Fitting a nanobody to PqqD

The surface this nanobody covers on coenzyme PQQ synthesis protein D (PqqD), from Cyanobacteriota, is made mostly of strands, with a little adjoining loop. It mixes valines, leucines and a tyrosine with serines and acidic residues.

Target sequence: MSLTTTISTNTTVVATPEQVSSDLAGESVILNLKTGMYFGLNEVGASIWNLLQQPRSVKDICDQILDQYEVESDQCEQDVLRLLNELVESDLIEIKDVATA

Starting nanobody: QVQLVESGGGLVQAGGSLRLSCVVSGSISRVLITGWYRQAPGKQRELVAAINAAGEAQYVDSVKGRFTISKDNAKKTVYLQMNSLKPEDTADYFCNLARYDGYYEEVWGQGTQVTVSS

The two are predicted to dock like this:
């Protein structure tokens, strides 16, 4: 059983409560409470992180980023998935099982 | 340059309290997160608590309900109030901050020793 998680456009993700984050001038930093290590985010990454304070599907994230920025939809999806995979690898987001209850 | 100086450590009986201070020299307008870490003999340094610029605090499970992190920007000081101390809390305590001034930077203090006797 692999611990690697596959994220697709239908996947729902949310920020872990095991962190503290702060932003300045459109950039963010996240402190992982488990590791004590920092993760930096640029402006677009900070926007994505702010959406993740509530459970969001990848599709919803992409739709909102497309509304804010001039980027092609395929490029947006690739960039969003890339960041989300980095956040999973850093234990900063959780995958929600939408099939519960 | 930004420097951090911890104080307030010492010897205390189990069940007692201590208040640690971390004084920041230099500008605090660029500080994003301040945290307290500890390192017990023979162990790796671990995060204890952190507070962001908005004043939101988080704690590791082992200290929740016993420790409180706070800040006083006028004094450029971050505090760690430690109550109900246990021998397991014995460690060197370090403050740390993350700042951004065109680039990301972490700054560490030199530490203050806390010893909790049973």
């Amino acid at each position: 059983m692999s611990l690697t998680t596959t994220i697709s456009t239908n996947t729902t993700v949310v920020a872990t409560p095991e962190q503290v984050s702060s932003d300045l001038a459109g950039e963010s930093v996240i402190l992982n409470l488990k590791t004590g290590m920092y993760f930096g985010l640029n402006e677009v990454g900070a926007s994505i992180w702010n959406l993740l304070q509530q459970p969001r599907s990848v599709k919803d994230i992409c739709d909102q980023i497309l509304d804010q920025y001039e980027v092609e939809s395929d490029q947006c999806e690739q960039d969003v998935l890339r960041l989300l995979n980095e956040l999973v690898e850093s234990d900063l987001i959780e995958i929600k099982d939408v099939a519960t209850a | 340059q930004v420097q951090l100086v911890e104080s307030g450590g010492g010897l205390v009986q189990a069940g007692g309290s201590l208040r640690l201070s971390c004084v920041v020299s230099g500008s605090i307008s660029r500080v994003l997160i301040t945290g307290w870490y500890r390192q017990a003999p023979g162990k790796q340094r671990e995060l204890v608590a952190a507070i962001n610029a908005a004043g939101e605090a988080q704690y590791v499970d082992s200290v929740k309900g016993r420790f409180t992190i706070s800040k006083d920007n006028a004094k450029k000081t971050v505090y760690l109030q430690m109550n109900s101390l246990k021998p397991e809390d014995t460690a060197d305590y370090f403050c740390n901050l993350a700042r951004y001034d065109g680039y990301y930077e972490e700054v560490w203090g030199q530490g203050t020793q806390v010893t909790v006797s049973s």

Numbering runs sequentially along each chain, not by an antibody scheme. Every structure and every shift in binding here comes from computation, not measurement. All swaps are in the binder, and each design is made from and compared with the running best, initially the starting nanobody.

Q: What do we expect from I33F/E106L, in CDR1 and CDR3?

A: Predicted affinity is about the same. Phenylalanine covers the same largely hydrophobic target patch as isoleucine, including V20, V29, L31 and Y38, and leucine replaces glutamate against Y38. Binder R30 gains a salt bridge to target E27, while binder N96 loses its hydrogen bond to target Y38. Neither swap is kept.

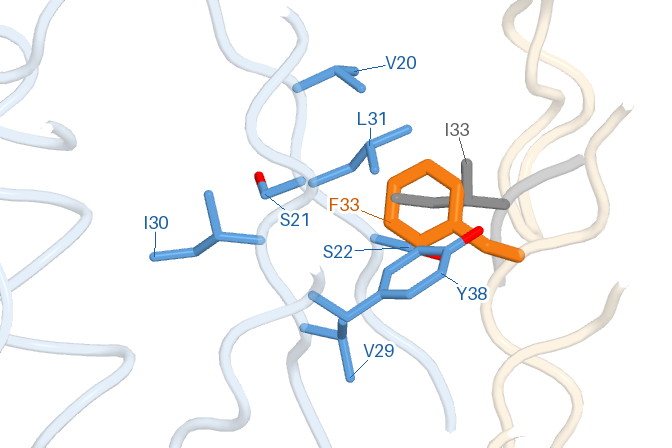
I33F, with the old side chain gray, the new one orange, and target residues including V20, V29, L31 and Y38 blue. In every panel, a dashed line is a polar contact in that particular model; only those that persist from model to model count as bonds in the text.

Q: How about L32V/Y104E, in the same loops?

A: There is little change in predicted affinity. The shorter valine keeps the backbone hydrogen bond to target S22 but no longer reaches D23. Glutamate meets target V29, which tyrosine only grazed, and bonds to the G40 backbone. Gains and losses may cancel, and the running best stays.

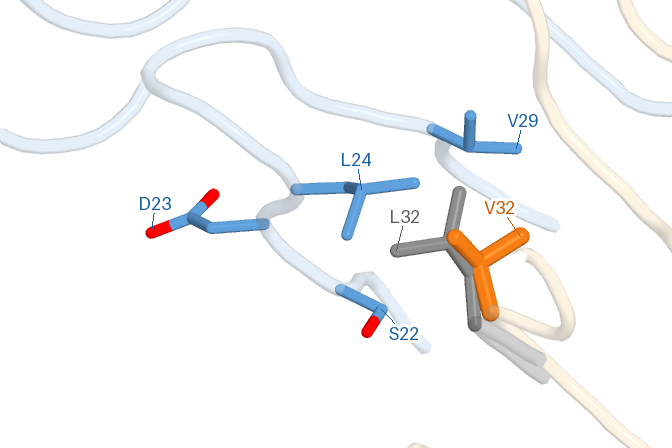
L32V beside target S22, D23, L24 and V29.

Q: What happens with L32T/N96Y, the latter at the start of CDR3?

A: Predicted affinity is far lower. Leucine lay along target S22 to L24 and V29, and asparagine bonded to target Y38. This design cannot be placed reliably on the target, so there are no new contacts to explain the drop.

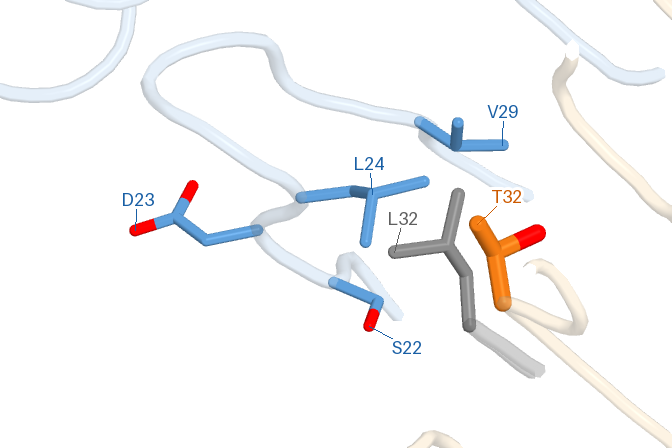
The site of L32T, with target S22, D23, L24 and V29.

Q: Where does L32W/Y104R leave us?

A: It leaves predicted affinity roughly level. Despite its size, tryptophan touches the same target residues as leucine. Arginine lies against target V29 and G40, more contact than tyrosine made, but binder I33 loses target S22. We keep the starting nanobody.

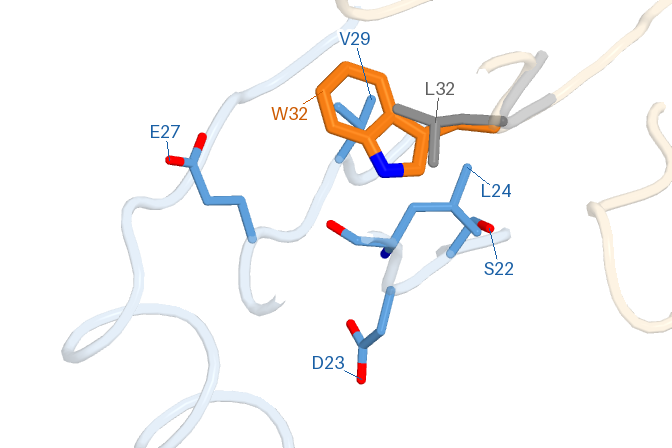
L32W near target S22, L24, E27 and V29.

Q: And A98P/Y104E, both in CDR3?

A: This pair has lower predicted affinity. Proline touches target Y38 as alanine did, while glutamate finds no lasting partner, and binder L32 loses target D23. Y104E was tolerated alongside L32V, so proline may be constraining the loop, though its effect is not isolated.

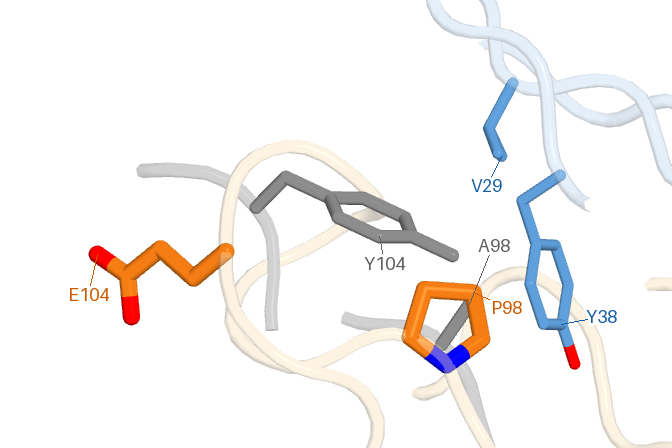
Y104E and A98P with target V29 and Y38.

Q: What comes of the neighboring swaps L32Y/I33F?

A: Predicted affinity is higher, and this becomes the running best. Tyrosine keeps leucine's contacts, extends to target E27 and S28, and hydrogen-bonds to the L24 backbone. Phenylalanine occupies isoleucine's patch. Binder R30 pairs with target E27, and binder A53 gains a backbone bond to target S22. Those last two contacts also appeared with I33F/E106L, so the difference may lie in tyrosine's wider reach or in having both rings together.

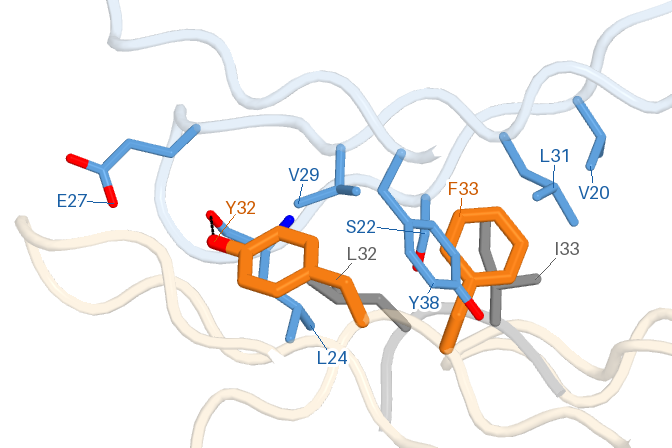
L32Y and I33F among target V20, S22, L24, E27, V29, L31 and Y38.

Q: From there, what does Y32L/E106Q do?

A: It makes predicted affinity much lower. Leucine gives up target D23, E27, S28 and the bond to L24, and the salt bridge from binder R30 disappears. Glutamine still touches target Y38. The contacts point toward the missing ring, although removing the charge at binder position 106 may also matter.

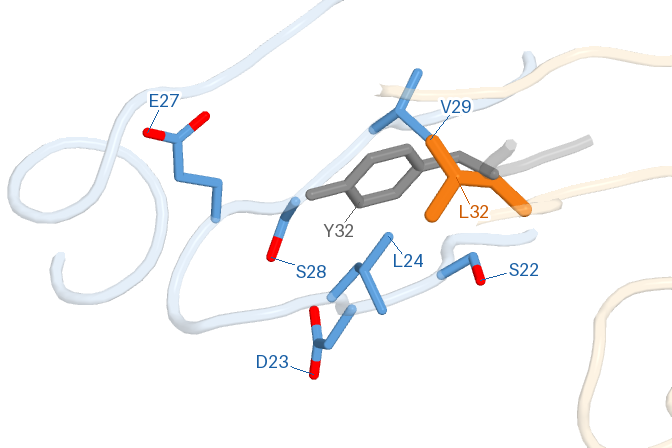
Y32L beside target S22, D23, L24, E27, S28 and V29.

Q: How does Y32F/A53V fare, with its second swap in CDR2?

A: Predicted affinity comes out higher, and both swaps carry forward. Phenylalanine covers the same stretch as tyrosine without the hydrogen bond to target L24. Valine keeps the backbone bond to target S22 but loses alanine's contact with L24, and binder N96 lets go of target Y38. These contacts do not explain the gain.

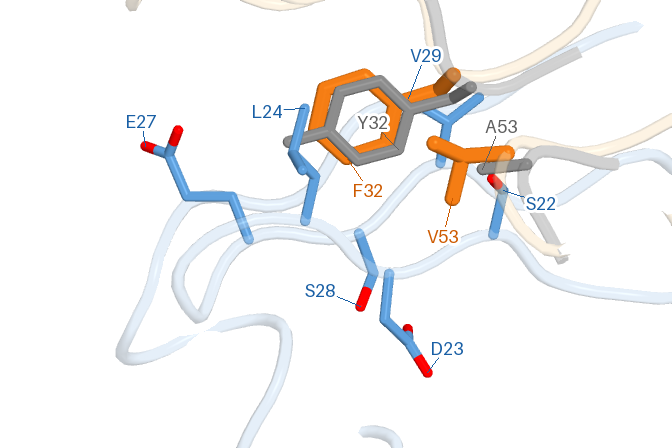
Y32F and A53V with target S22 to L24 and E27 to V29.

Q: What about Q58Y/Y104L, in CDR2 and CDR3?

A: The result is higher predicted affinity and a new running best. At binder position 58, tyrosine keeps glutamine's contact with target V20 but not with target L33. At 104, where tyrosine had come to rest on target Y38, leucine touches both Y38 and V29. Nonpolar surface plausibly suits these partners, but neither swap can take the credit alone.

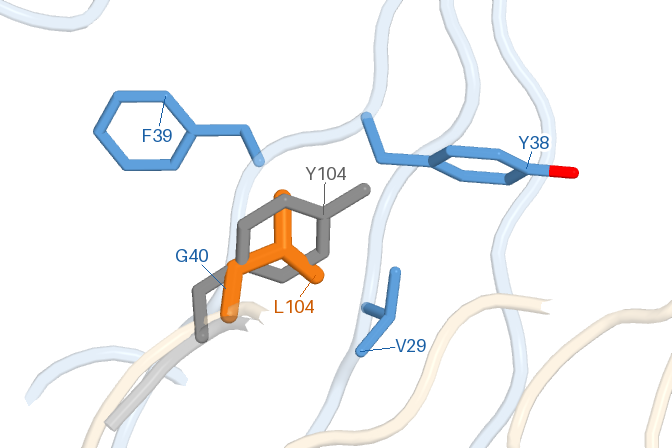
Y104L near target V29, Y38, F39 and G40.

Q: What follows from F32L/V53G?

A: Lower predicted affinity follows. Leucine falls short of target E27, which the ring reached, and glycine loses valine's backbone bond to target S22. Binder N52 also loses its bond to the target S21 backbone, perhaps because glycine loosens CDR2.

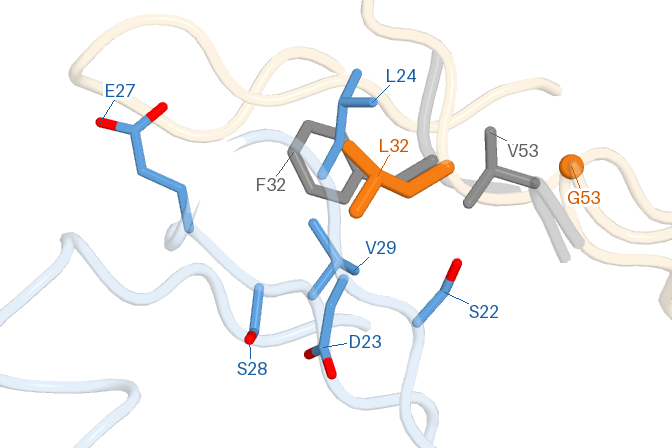
F32L and V53G beside target S22, L24, E27 and V29.

Q: What is the effect of F33N/A50L, in CDR1 and CDR2?

A: Predicted affinity is lower by a wide margin. Asparagine offers a hydrogen bond to target Y38 in place of the ring's whole patch. Leucine settles against target L31, which alanine only brushed, but binder L47 loses that contact. Bonds from binder F32 and N52 to target S22 and S21 also go. A small polar group seems a poor cover for this greasy surface.

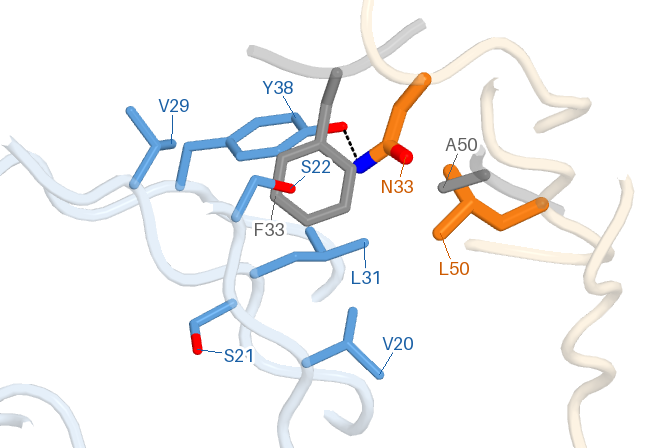
F33N and A50L with target V20, S22, V29, L31 and Y38.

Q: How would F32E/Y58N compare?

A: Its predicted affinity is lower. Glutamate adds a hydrogen bond to target S22 but loses D23, E27 and S28, possibly repelled by the acidic side chains there. Asparagine still touches target V20, while binder N52 and V53 lose their bonds to target S21 and S22.

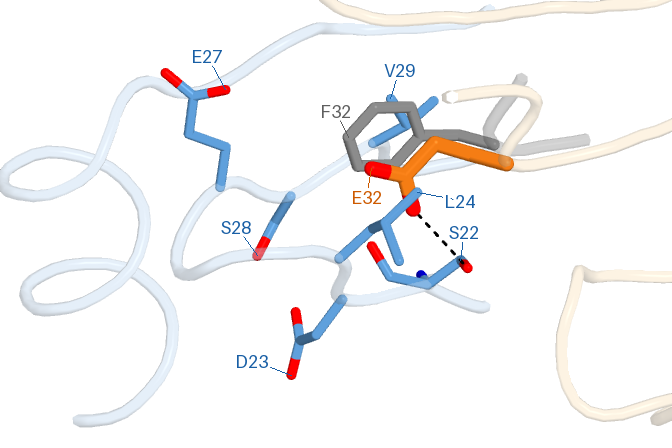
F32E near target S22, D23, L24, E27 and V29.

Q: And if the swaps are N52F/E106D, in CDR2 and CDR3?

A: Then predicted affinity is lower. Phenylalanine lies over target V20 to S22, but its side chain cannot make asparagine's hydrogen bond to the S21 backbone. Aspartate stays on target Y38, where binder N96 regains a bond. Binder L47 loses target L33 and G36, so the cost may extend beyond the missing hydrogen bond.

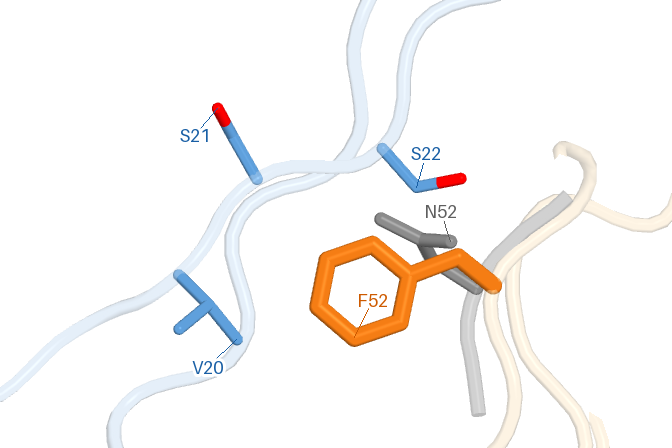
N52F beside target V20, S21 and S22.

Q: What do we get from F32Y/Y58F?

A: Predicted affinity is essentially unchanged, and so the running best stays. Tyrosine keeps the ring contacts at binder position 32 and restores the bond to the target L24 backbone. At 58, phenylalanine meets target V20 as tyrosine did. Unless their effects cancel, neither hydroxyl seems to matter much.

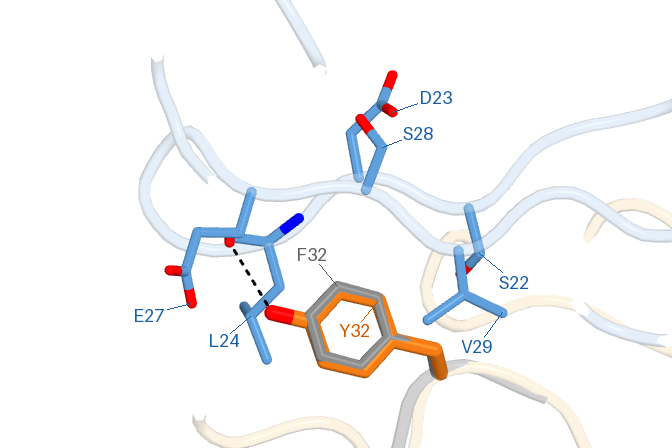
F32Y with target S22 to L24 and E27 to V29.

Q: How does F32K/Y58H turn out?

A: It has lower predicted affinity. Lysine might seem a natural partner for target D23 or E27, yet it forms no salt bridge and loses the ring's contacts with both, and with S28. Histidine remains against target V20. Broad contact at binder position 32 appears more useful than opposite charge.

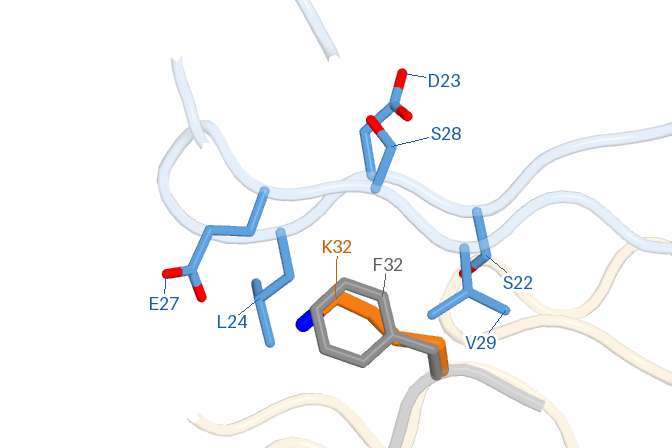
F32K among target D23, L24, E27, S28 and V29.

Q: What would you guess for F33M/Y58W?

A: Predicted affinity is lower. Methionine keeps target S21, S22 and Y38 but loses the hydrophobic V20, V29 and L31. Tryptophan also leaves target V20 and only skims target L33. Both newcomers are hydrophobic, which suggests that shape matters too.

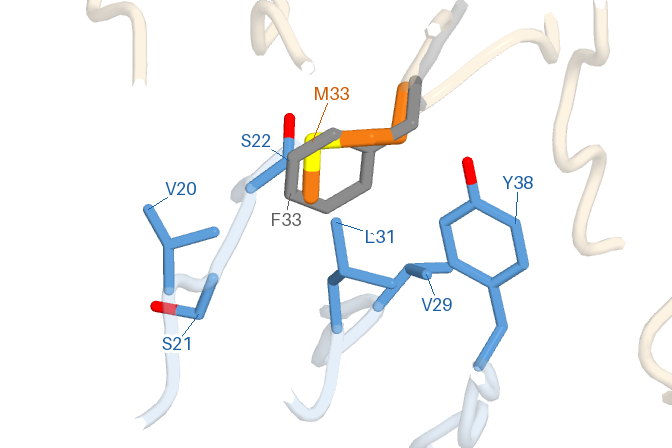
F33M beside target V20, S21, S22, V29, L31 and Y38.

Q: What about R30S/F33Y, both in CDR1?

A: Here predicted affinity is lower. In the running best, arginine only grazes target L24 and E27, and serine just brushes L24. Tyrosine keeps most of phenylalanine's patch and bonds to the target S22 backbone, but binder F32, N52 and V53 all lose their bonds to that strand. The added hydroxyl may disrupt an existing network to make its own bond.

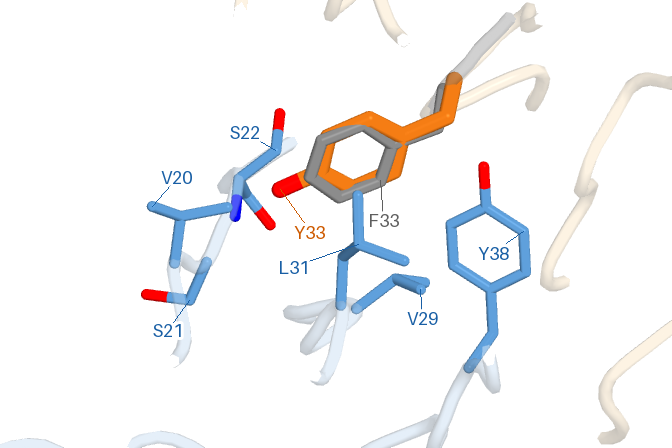
F33Y near target V20, S21, S22, V29, L31 and Y38.

Q: Where does F32D/L104R land?

A: It lands far lower in predicted affinity. Aspartate bonds to target S22 through its side chain, but loses the backbone bond and the ring's contacts with D23, L24, E27 and S28. Arginine leaves target V29, reaching F39 and bonding to the Y38 backbone. Binder N52 and V53 lose their strand bonds too. Charged groups seem poor substitutes for the nonpolar contacts here.

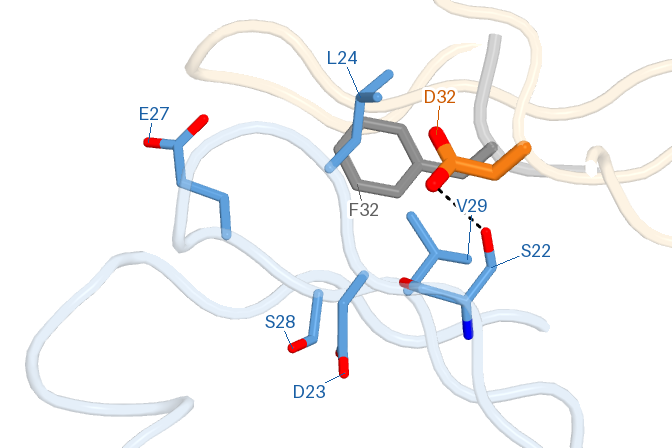
F32D with target S22, D23, L24, E27, S28 and V29.

Q: What does F33I/L104E bring?

A: Predicted affinity is much lower. Isoleucine keeps much of the ring's patch, losing target S22 and adding target I30. Glutamate moves from target V29 and Y38 to F39 and G40. Binder V31 takes over target S22 to L24 from binder F32, suggesting that CDR1 slips out of position.

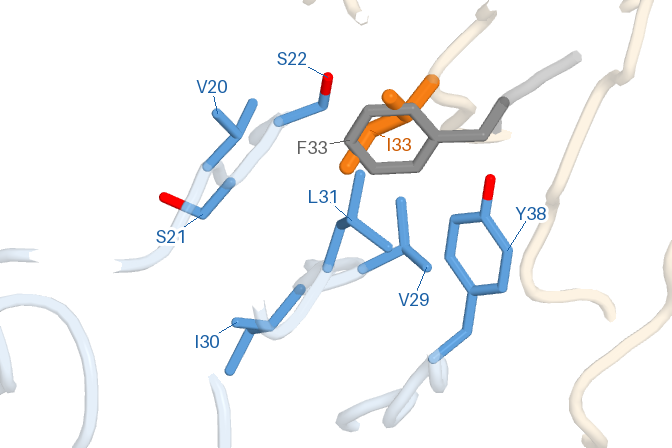
F33I among target V20, S22, V29, I30, L31 and Y38.

The best design overall carries L32F/I33F/A53V/Q58Y/Y104L, and its predicted affinity is far higher than the starting nanobody's, with a confidently modelled interface.

Its sequence: QVQLVESGGGLVQAGGSLRLSCVVSGSISRVFFTGWYRQAPGKQRELVAAINVAGEAYYVDSVKGRFTISKDNAKKTVYLQMNSLKPEDTADYFCNLARYDGYLEEVWGQGTQVTVSS

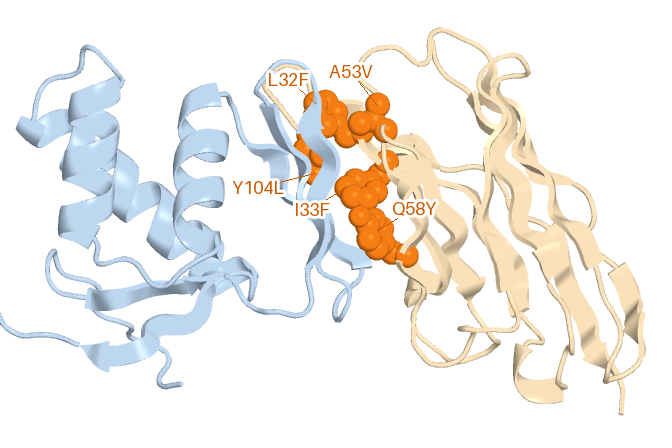
The whole final complex, with the target pale blue, the binder pale orange, and side chains that differ from the start as orange spheres.

Because the swaps come in pairs, what this target wants at any one position is an inference. The predictions favor neighboring aromatic rings in CDR1. At binder position 32, phenylalanine or tyrosine spans target S22 to L24 and E27 to V29. Tryptophan shows no benefit in the design that carries it, and designs replacing the ring with leucine or either charge fare worse. At binder position 33 they favor phenylalanine, over target V20, V29, L31 and Y38, and disfavor trading it for asparagine, methionine, tyrosine or isoleucine.

They also favor keeping the hydrogen bonds from binder F32, N52 and V53 to target S21 and S22, which argues against phenylalanine at 52 or glycine at 53. Around this core, the favored binder has tyrosine or phenylalanine at 58 against target V20, and leucine at 104 against target V29 and Y38. Its framework Y37 and L47 cover the region of target G36, its A98 and E106 rest on target Y38, and its Y100 reaches from target E27 to N42. What the predictions most consistently discourage is gaining a new polar contact at the expense of ring contacts or the existing bonds to the target's strand.